# Design review: an antibody Fv against a bacterial cold-shock protein

The target is a cold-shock protein from Chitinophaga, possibly one domain of a longer chain.

Target sequence: MRHAAPVSERYNGTIKWFNIIKGYGFITRDVDGLDLFVHFSDFDGLAGLFTHEGQRVSFEAEMGPKGLQARNVRRL

Starting antibody, VH and VL: VH: EVQLVESGGGLVQPGGSLRLSCSASGFPFRFSTMHWVRQVPGKGLVWISFTLRLGILIAYADSVRGRFIISRDNAKNTLYLEMNNLRGEDTAVYYCARTFGDSEDWGQGTLVTVSS VL: DIQLTQSPDSLAVSLGERATINCKSSQSLLDEKINEQDLNWYQQRPGQPPRLLIHWASTRASGVPDRFSGSGFGTDFTLTITSLQAEDVAIYYCQQDKGIVFTFGQGTKLEIK

Predicted starting complex, target first:
């Protein structure tokens, strides 16, 4: 019998801005208005390659070296 | 293990053309930004060009714009630099480099000599 | 284009001592959207390709020893190497990626005295 993997809490938010050349930006989280850093490689699949300001997303949050960071980002 | 191997360097006359290749392995090539950077022997580094992930944007240094063409073949994991109308000041070691998030990798370089 | 000027052009430092390399930019490298400096430092050992040491002026790349540190703001930046070791003999370059066109400083050669 296998244990289920832990389910990380997911949040909704909006891409605040995204620098397509450098491949990063910020998400404003709905529940508290905090900004989380996001890199295109933290998106599921290809979504991060074409992300833009105003894109609605869901994600997991973790504390990184430079503050809150989004992981497993998916387009809504 | 990430590997970047440049090839195609050599001796060419002024006004001539040469095509460099960079063969990549050990990472998802199509999701990486790829760069060409050159270094005149005994001198500093000069950035030439990049092609963003998937090839969605390309940029060039002013000194090579209109003469050099960067391209990528994501199916073959290969980056190219077509160099046209070569000049003496283009003599350098040409490096291929990869960036992806915090990761950055460089090849060993290939020498291009432009001389009569 | 954004010009970067390093000083000194070369320096010799005794083993175990401290080396300081400066970089000045012709324009501010502050990215106001993320409040980070778009200034990187590279090491190039003899006969090797360049290696990223520092990005965002002060953040060490993976695998870089903590004796390497960066600081600075706007147009003035510093790379500091403490407890200098023999493997630190190299040419050091600052590089900016604020603009679409990337540029390097002219390089600083570090030798053991």
């Amino acid at each position: 019998m296998r244990h289920a993997a832990p389910v990380s809490e997911r949040y909704n938010g909006t891409i605040k801005w995204f620098n397509i050349i450098k491949g990063y930006g910020f998400i404003t989280r709905d529940v508290d208005g905090l900004d989380l850093f996001v890199h295109f490689s933290d998106f599921d699949g290809l979504a991060g390659l074409f992300t833009h300001e105003g894109q609605r997303v869901s994600f997991e949050a973790e504390m990184g070296p430079k503050g809150l960071q989004a992981r497993n980002v998916r387009r809504l | 293990e990430v590997q970047l191997v440049e090839s195609g360097g050599g001796l060419v006359q002024p006004g001539g053309s040469l095509r460099l290749s960079c063969s990549a392995s050990g990472f998802p090539f199509r999701f990486s930004t790829m760069h060409w950077v050159r270094q005149v022997p005994g001198k500093g580094l000069v950035w030439i060009s990049f092609t963003l992930r998937l090839g969605i944007l390309i940029a060039y240094a002013d000194s090579v714009r209109g003469r050099f063409i960067i391209s990528r073949d994501n199916a073959k994991n290969t980056l190219y630099l077509e160099m046209n109308n070569l000049r003496g000041e283009d003599t350098a070691v040409y490096y291929c480099a990869r960036t992806f998030g915090d990761s950055e990798d460089w090849g060993q370089g290939t020498l291009v000599t432009v001389s009569s | 284009d954004i010009q970067l000027t390093q000083s000194p052009d070369s320096l010799a430092v005794s083993l175990g001592e401290r080396a300081t390399i400066n970089c000045k930019s012709s324009q501010s490298l502050l990215d106001e959207k993320i409040n980070e400096q778009d200034l990187n430092w590279y090491q190039q050992r003899p006969g090797q390709p360049p290696r990223l040491l520092i990005h965002w002026a002060s953040t060490r790349a993976s695998g870089v020893p903590d004796r390497f540190s960066g600081s600075g703001f706007g147009t003035d930046f510093t790379l500091t190497i403490t407890s200098l070791q023999a493997e630190d003999v190299a040419i050091y370059y600052c590089q900016q990626d604020k603009g679409i066109v990337f540029t390097f400083g002219q390089g600083t050669k570090l030798e053991i005295k």

All structures here are models, and every outcome is a computed shift in binding, not a measured one.

## Step 1: VH F50→Y, VH L52→S and VL D31→R

Three mutations go in together. F50→Y adds a hydroxyl to an aromatic ring in CDR-H2, L52→S swaps a greasy side chain for a small polar one in the same loop, and D31→R reverses a charge in CDR-L1. The starting antibody has no reliable modelled pose, so what the old residues touch is unknown.

The trio is predicted to bind worse, and the starting design remains the incumbent. The new model is no more trustworthy, so no contact explains the result and no single mutation can be blamed.

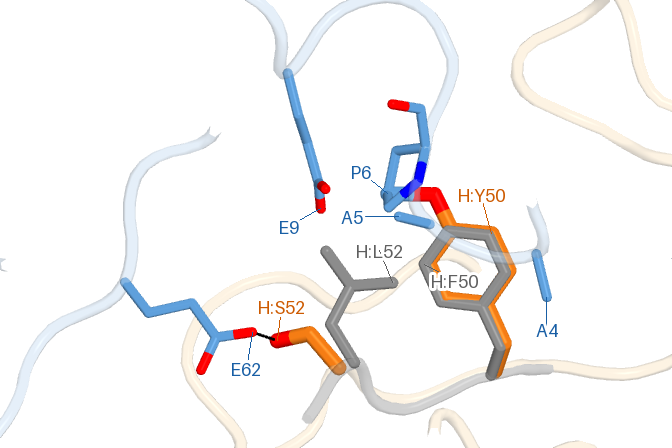
VH F50→Y and L52→S, old side chains gray and new ones orange, with the old binder laid onto the new pose and the target's A4, A5, P6, E9 and E62 in blue. Throughout, dashed lines are the polar contacts of just the one model drawn; only those that persist from model to model count as bonds in the text.

## Step 2: VH G101→K

G101 sits in CDR-H3 and has no side chain to offer. Its surroundings are still unclear, because the incumbent lacks a dependable pose. The mutation puts a long, positively charged side chain there.

This mutation is predicted to be advantageous, and it becomes the incumbent. A confident pose now appears, in which K101 lies against the target's H39 and forms a salt bridge with its D42. The likely reason is charge: a basic residue facing an acidic one.

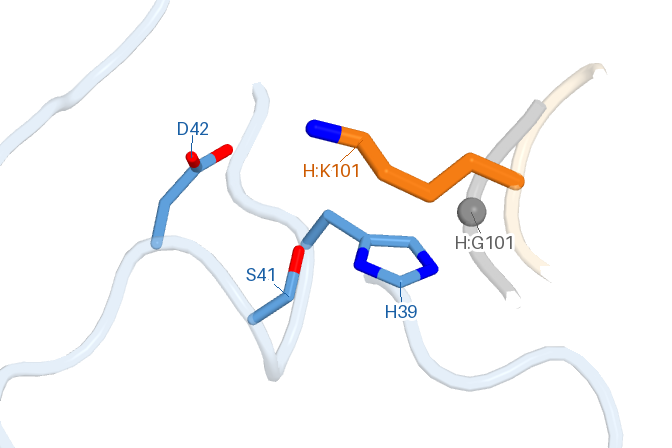
VH G101→K, with the target's H39, S41 and D42.

## Step 3: VH L52→M

With a pose to read, L52 in CDR-H2 can be placed: it packs against the target's I21. Methionine is also hydrophobic, but longer, unbranched and more flexible.

Predicted affinity falls sharply, and the incumbent stays. The confident pose is lost, so there are no new contacts to compare. One inference is that leucine's compact, branched shape matters here, not just its greasiness.

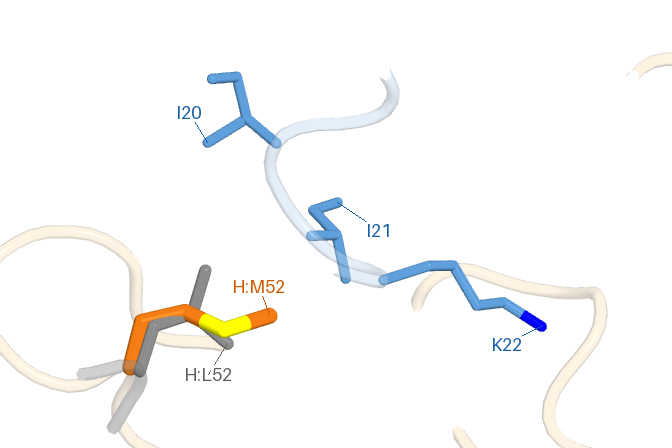
VH L52→M, laid onto the earlier design's pose, with the target's I20, I21 and K22.

## Step 4: VH F31→L, VH R53→Y and VH I56→L

F31, in CDR-H1, packs on the target's L46 and L49. In CDR-H2, R53 hydrogen-bonds to the backbone of I20 and lies over F40 and L49, while I56 packs on I20. The mutations trade an aromatic for an aliphatic, a charged chain for an aromatic, and one aliphatic for another.

The combination is predicted to bind better and is carried forward. L31 now meets F40 and L46. Y53 keeps the hydrogen bond and adds packing on I20 and G23, and L56 reaches L49 as well as I20. The gain may come from fuller hydrophobic contact, though the three mutations cannot be separated.

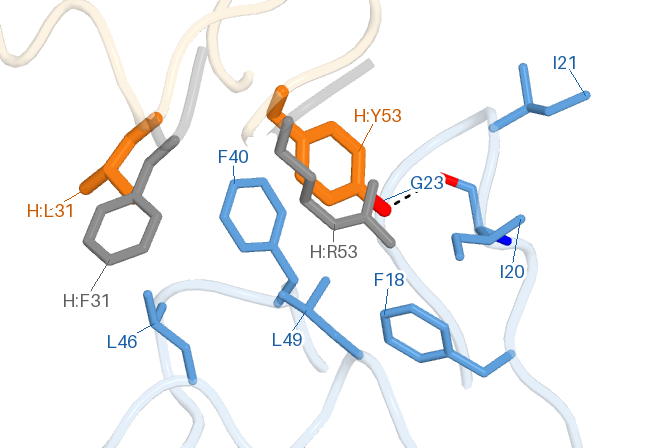
VH F31→L and R53→Y, with the target's F18, I20, I21, G23, F40, L46 and L49.

## Step 5: VH F100→L

F100, in CDR-H3, packs on the target's H39, F40 and S41. Leucine keeps the hydrophobic character but gives up the flat ring.

The mutation is predicted to be damaging, so F100 stays. L100 touches only F40. K101 regains its modelled salt bridge with D42, which evidently does not compensate. Leucine probably covers too little of this surface.

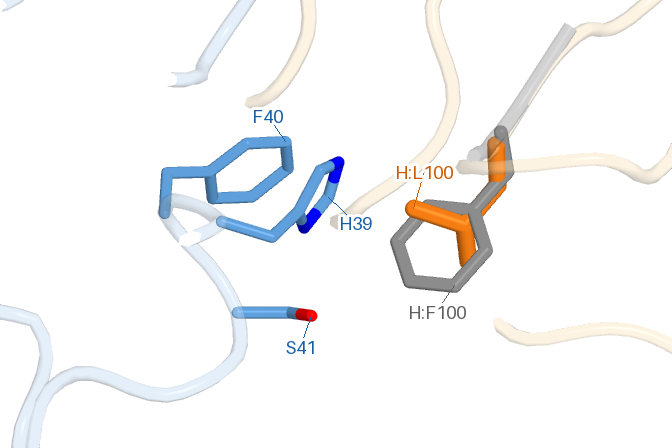
VH F100→L, with the target's H39, F40 and S41.

## Step 6: VL I34→V

I34, in CDR-L1, packs on the target's W17, Y24 and F26. Valine has the same branched form with one carbon fewer.

The mutation is predicted to be tolerated, with no real change either way, and the incumbent keeps I34. V34 touches the same three residues, so the lost carbon seems to matter little.

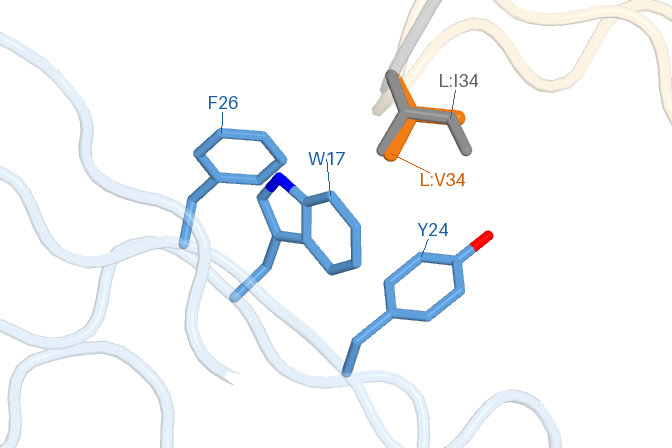
VL I34→V, with the target's W17, Y24 and F26.

## Step 7: VH R30→K, VH L31→G and VH L52→Q

R30 only grazes the target's L46, whereas L31 packs on F40 and L46, and L52 on I21. The first mutation preserves a positive charge, the second removes a side chain, and the third replaces a hydrophobic residue with a polar one.

Together they are predicted to be severely damaging, and the incumbent is unchanged. The model no longer settles on a pose. Losing two hydrophobic side chains is a plausible cause, but the test does not show how the harm divides.

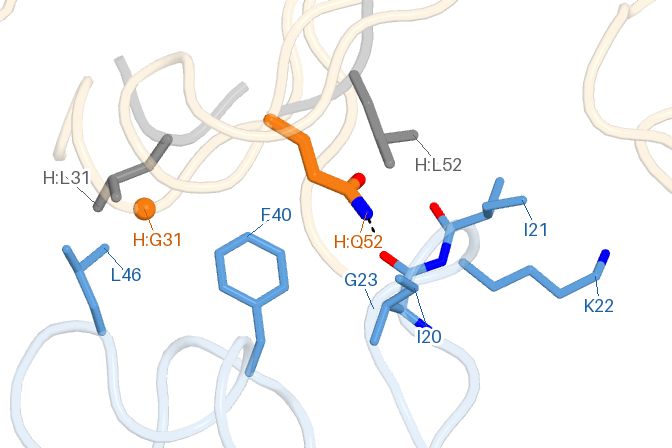
VH L31→G and L52→Q, with the target's I20, I21, K22, G23, F40 and L46.

## Step 8: VH F100→M, VL K33→R and VL D38→E

F100 again faces H39, F40 and S41. In CDR-L1, K33 packs on the target's W17, and D38 forms a salt bridge with K22. Methionine replaces the ring with a flexible chain, while both VL mutations conserve charge.

Predicted affinity falls by a large margin, and the incumbent stands. R33 still packs on W17, and E38 keeps its salt bridge while adding a hydrogen bond to Y24. M100 makes only glancing contact with its three neighbors, which makes the lost ring the likeliest weak point, though not a proven one.

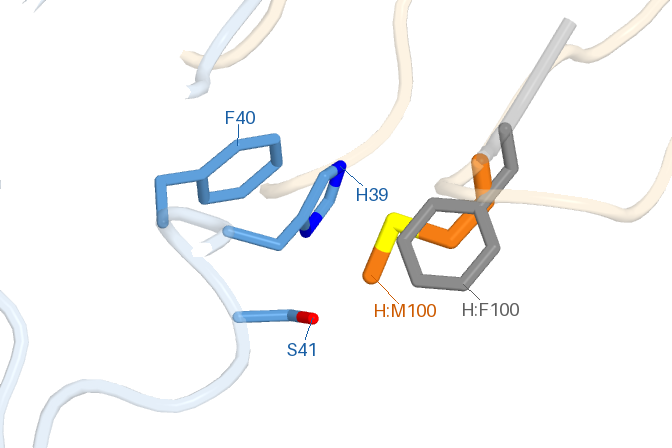
VH F100→M, with the target's H39, F40 and S41.

## Step 9: VH L52→F, VH K101→S and VL T59→V

L52 packs on the target's I21, K101 on H39, and T59, in CDR-L2, hydrogen-bonds to K66. The mutations introduce a bulkier aromatic, a short uncharged side chain and a residue whose side chain cannot hydrogen-bond.

The set is predicted to bind far worse and is set aside. No confident pose survives. Any of the three could contribute, through poor fit, lost charge or the missing hydrogen bond, and the test cannot rank them.

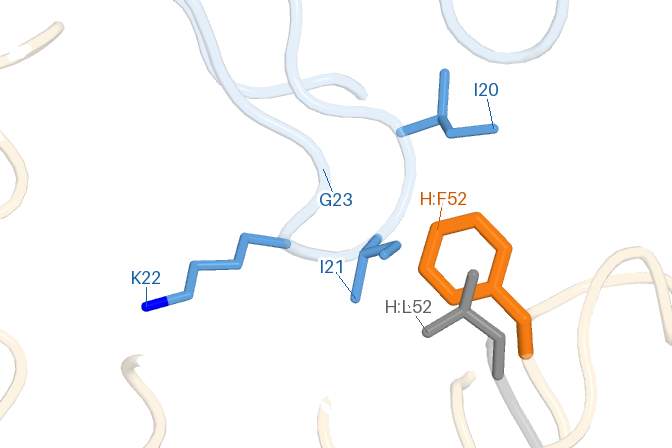
VH L52→F, with the target's I20, I21, K22 and G23.

## Step 10: VL K33→R

Here K33, which packs on the target's W17, changes alone. Arginine is also long and positively charged.

Predicted affinity holds level, and the incumbent keeps K33. R33 packs on W17 just as lysine does, so either basic side chain appears to suit this spot.

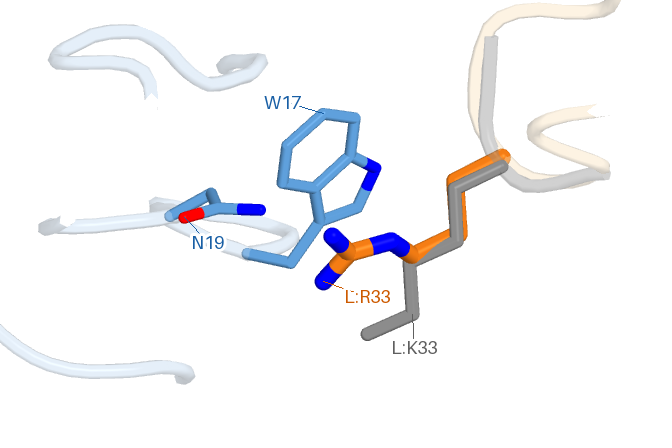
VL K33→R, with the target's W17 and N19.

## Step 11: VL I34→L

I34 packs on the target's W17, Y24 and F26. Leucine has the same number of carbons, branched one position further out.

The mutation is predicted to be advantageous and enters the incumbent. L34 now packs on N19, K22 and Y24. Nearby, E36 gains a salt bridge with K22 and contacts with Y24, including a hydrogen bond, while T59 loses its bond to K66. The new shape may let the loop settle where E36's negative charge meets K22.

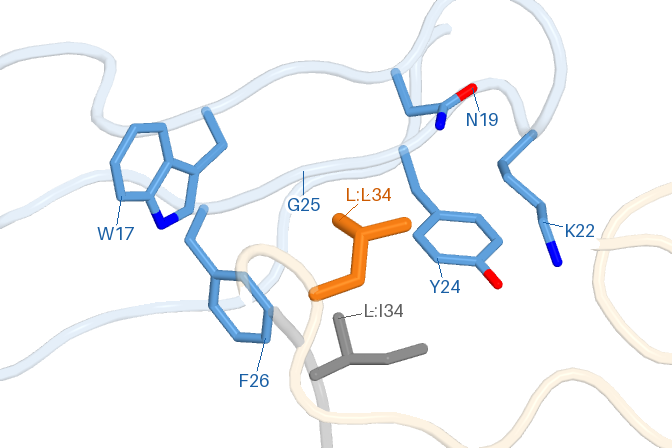
VL I34→L, with the target's W17, N19, K22, Y24, G25 and F26.

## Step 12: VL D38→T

D38 holds a salt bridge with the target's K22. Threonine is polar but uncharged.

This mutation is predicted to bind worse, leaving D38 in place. T38 scarcely meets K22, and the E36 salt bridge with K22 disappears too, along with packing by L34 on N19 and VH F50 on I21. Losing a negative charge opposite a lysine is the simplest explanation.

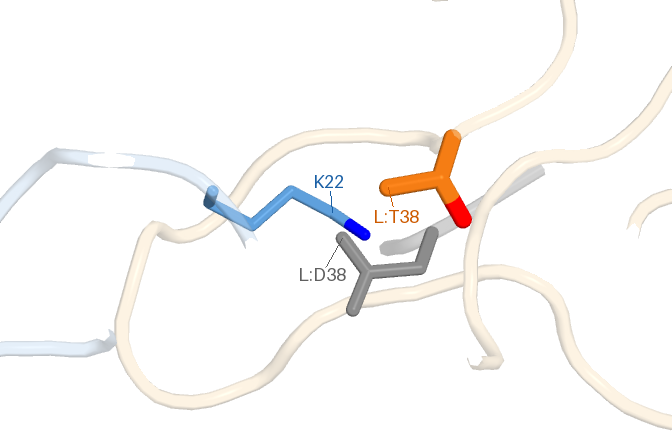
VL D38→T, with the target's K22.

## Step 13: VH S103→D

S103, in CDR-H3, has no steady contact with the target. Aspartate adds a negative charge.

The change is predicted to be neutral, and the incumbent keeps S103. D103 finds no steady partner either. K101 again shows its salt bridge with D42, without a visible benefit. A side chain this far from the target probably has little to contribute.

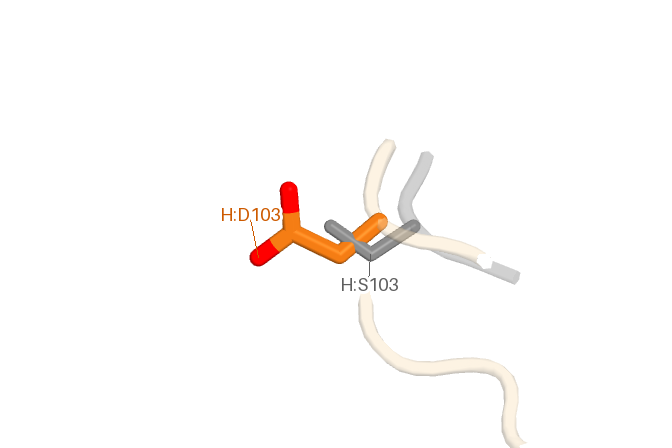
VH S103→D, with no target residue close enough to be drawn.

## Step 14: VH R30→I, VH L54→G and VH K101→R

R30 brushes the target's L46, L54 in CDR-H2 packs on L49, and K101 packs on H39. The mutations put a hydrophobic residue at 30, remove a side chain at 54 and exchange one basic residue for another at 101.

Predicted affinity rises, and the trio becomes part of the incumbent. I30 packs on L46, while G54 keeps only slight contact with L49. R101 packs on H39, hydrogen-bonds to H39 and S41, and forms a salt bridge with D42. The added contacts at 30 and 101 may outweigh the loss at 54, but the gain belongs to the set.

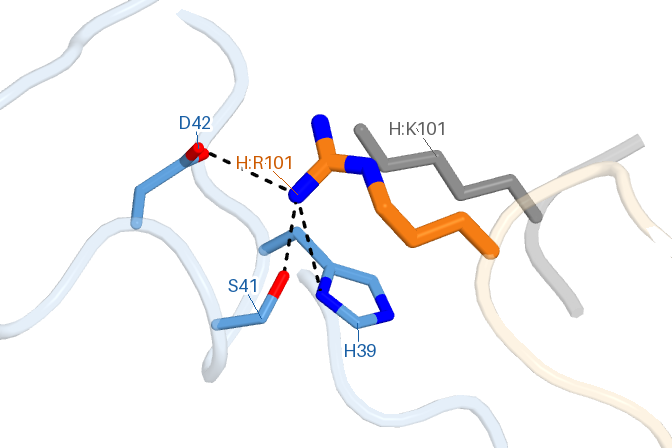
VH K101→R, with the target's H39, S41 and D42.

## Step 15: VH I30→L, VH Y53→R and VH L56→T

I30 packs on the target's L46. Y53 hydrogen-bonds to the backbone of I20 and packs on I20, G23, F40 and L49. L56 packs on I20. The mutations reshape one aliphatic, restore arginine at 53 and put a small polar residue at 56.

The combination is predicted to be damaging and is not kept. L30 hardly reaches L46. R53 retains its hydrogen bond and its packing on F40 and L49 but loses I20 and G23, and T56 has no steady contact. L31 gains L49. Reduced hydrophobic cover is a reasonable inference, with the blame shared.

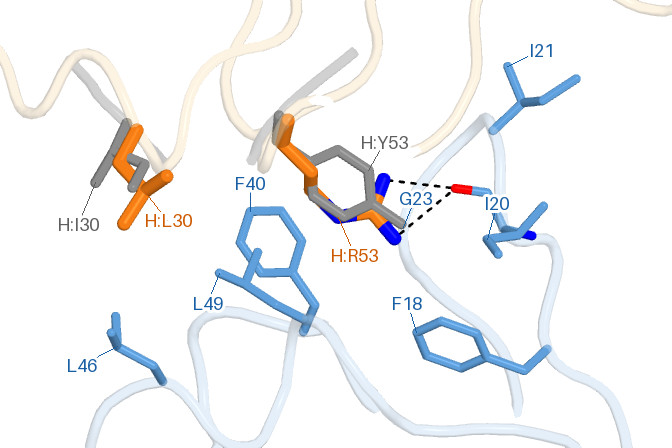
VH I30→L and Y53→R, with the target's F18, I20, I21, G23, F40, L46 and L49.

## Step 16: VH Y53→D

Y53 changes alone, with the same hydrogen bond and the same four packing partners at stake. Aspartate is short and negatively charged.

Predicted affinity drops steeply, and the incumbent holds. The confident pose vanishes. A small charged group probably cannot replace a broad aromatic ring on this largely hydrophobic patch.

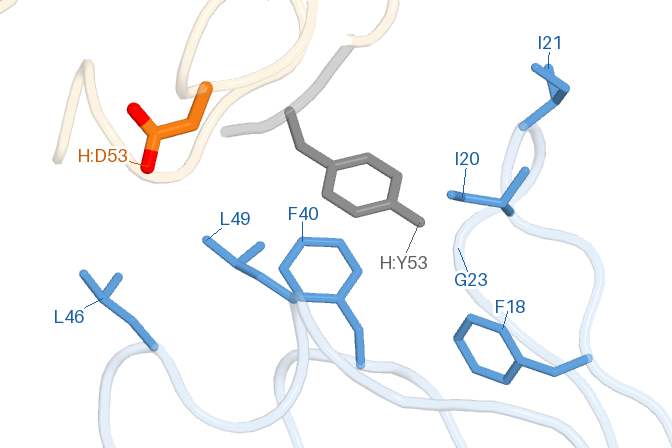
VH Y53→D, laid onto the earlier design's pose, with the target's F18, I20, I21, G23, F40, L46 and L49.

## The best design and what this target wants

The overall best is the antibody from step 14, predicted to bind far better than the starting design, with a confident modelled interface.

Final antibody, VH and VL: VH: EVQLVESGGGLVQPGGSLRLSCSASGFPFILSTMHWVRQVPGKGLVWISFTLYGGLLIAYADSVRGRFIISRDNAKNTLYLEMNNLRGEDTAVYYCARTFRDSEDWGQGTLVTVSS VL: DIQLTQSPDSLAVSLGERATINCKSSQSLLDEKLNEQDLNWYQQRPGQPPRLLIHWASTRASGVPDRFSGSGFGTDFTLTITSLQAEDVAIYYCQQDKGIVFTFGQGTKLEIK

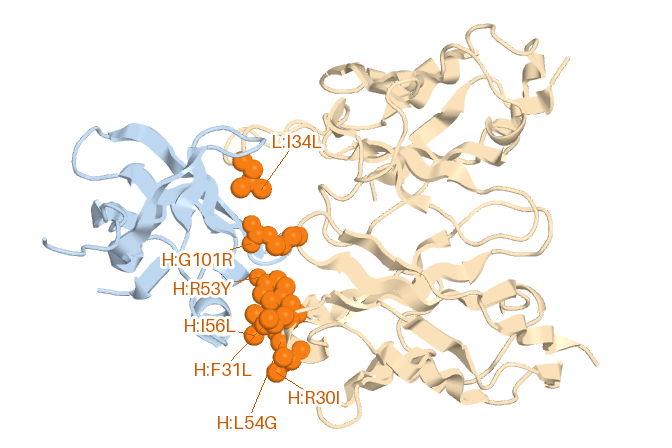
The whole final complex, target pale blue and binder pale orange, with the side chains that differ from the start as orange spheres.

The predictions favor a hydrophobic VH surface flanked by charges that complement the target's. In CDR-H2, keep leucine at 52, against I20 and I21: methionine alone is costly, and serine, glutamine and phenylalanine appear only in losing combinations. Position 53 favors tyrosine and rejects aspartate; arginine looks weaker, but was judged only alongside other changes. Aliphatic residues at 30, 31 and 56 fit the patch around I20, F40 and L46, though no test isolates them.

In CDR-H3, keep phenylalanine at 100, since leucine alone loses ground. Position 101 wants a basic side chain near H39 and D42. Lysine clearly beats glycine; arginine makes more contacts, but its own share of the gain is unproven.

In VL, leucine is favored at 34, while valine merely matches isoleucine. Keep a negative charge at 38 to face K22; E36 and D97 also pair with that lysine in the final model, though neither was varied. Lysine or arginine serves at 33, against W17.

Above all, avoid polar or shortened side chains in the hydrophobic patch and the loss of charge opposite K22. VH 103 offers little either way.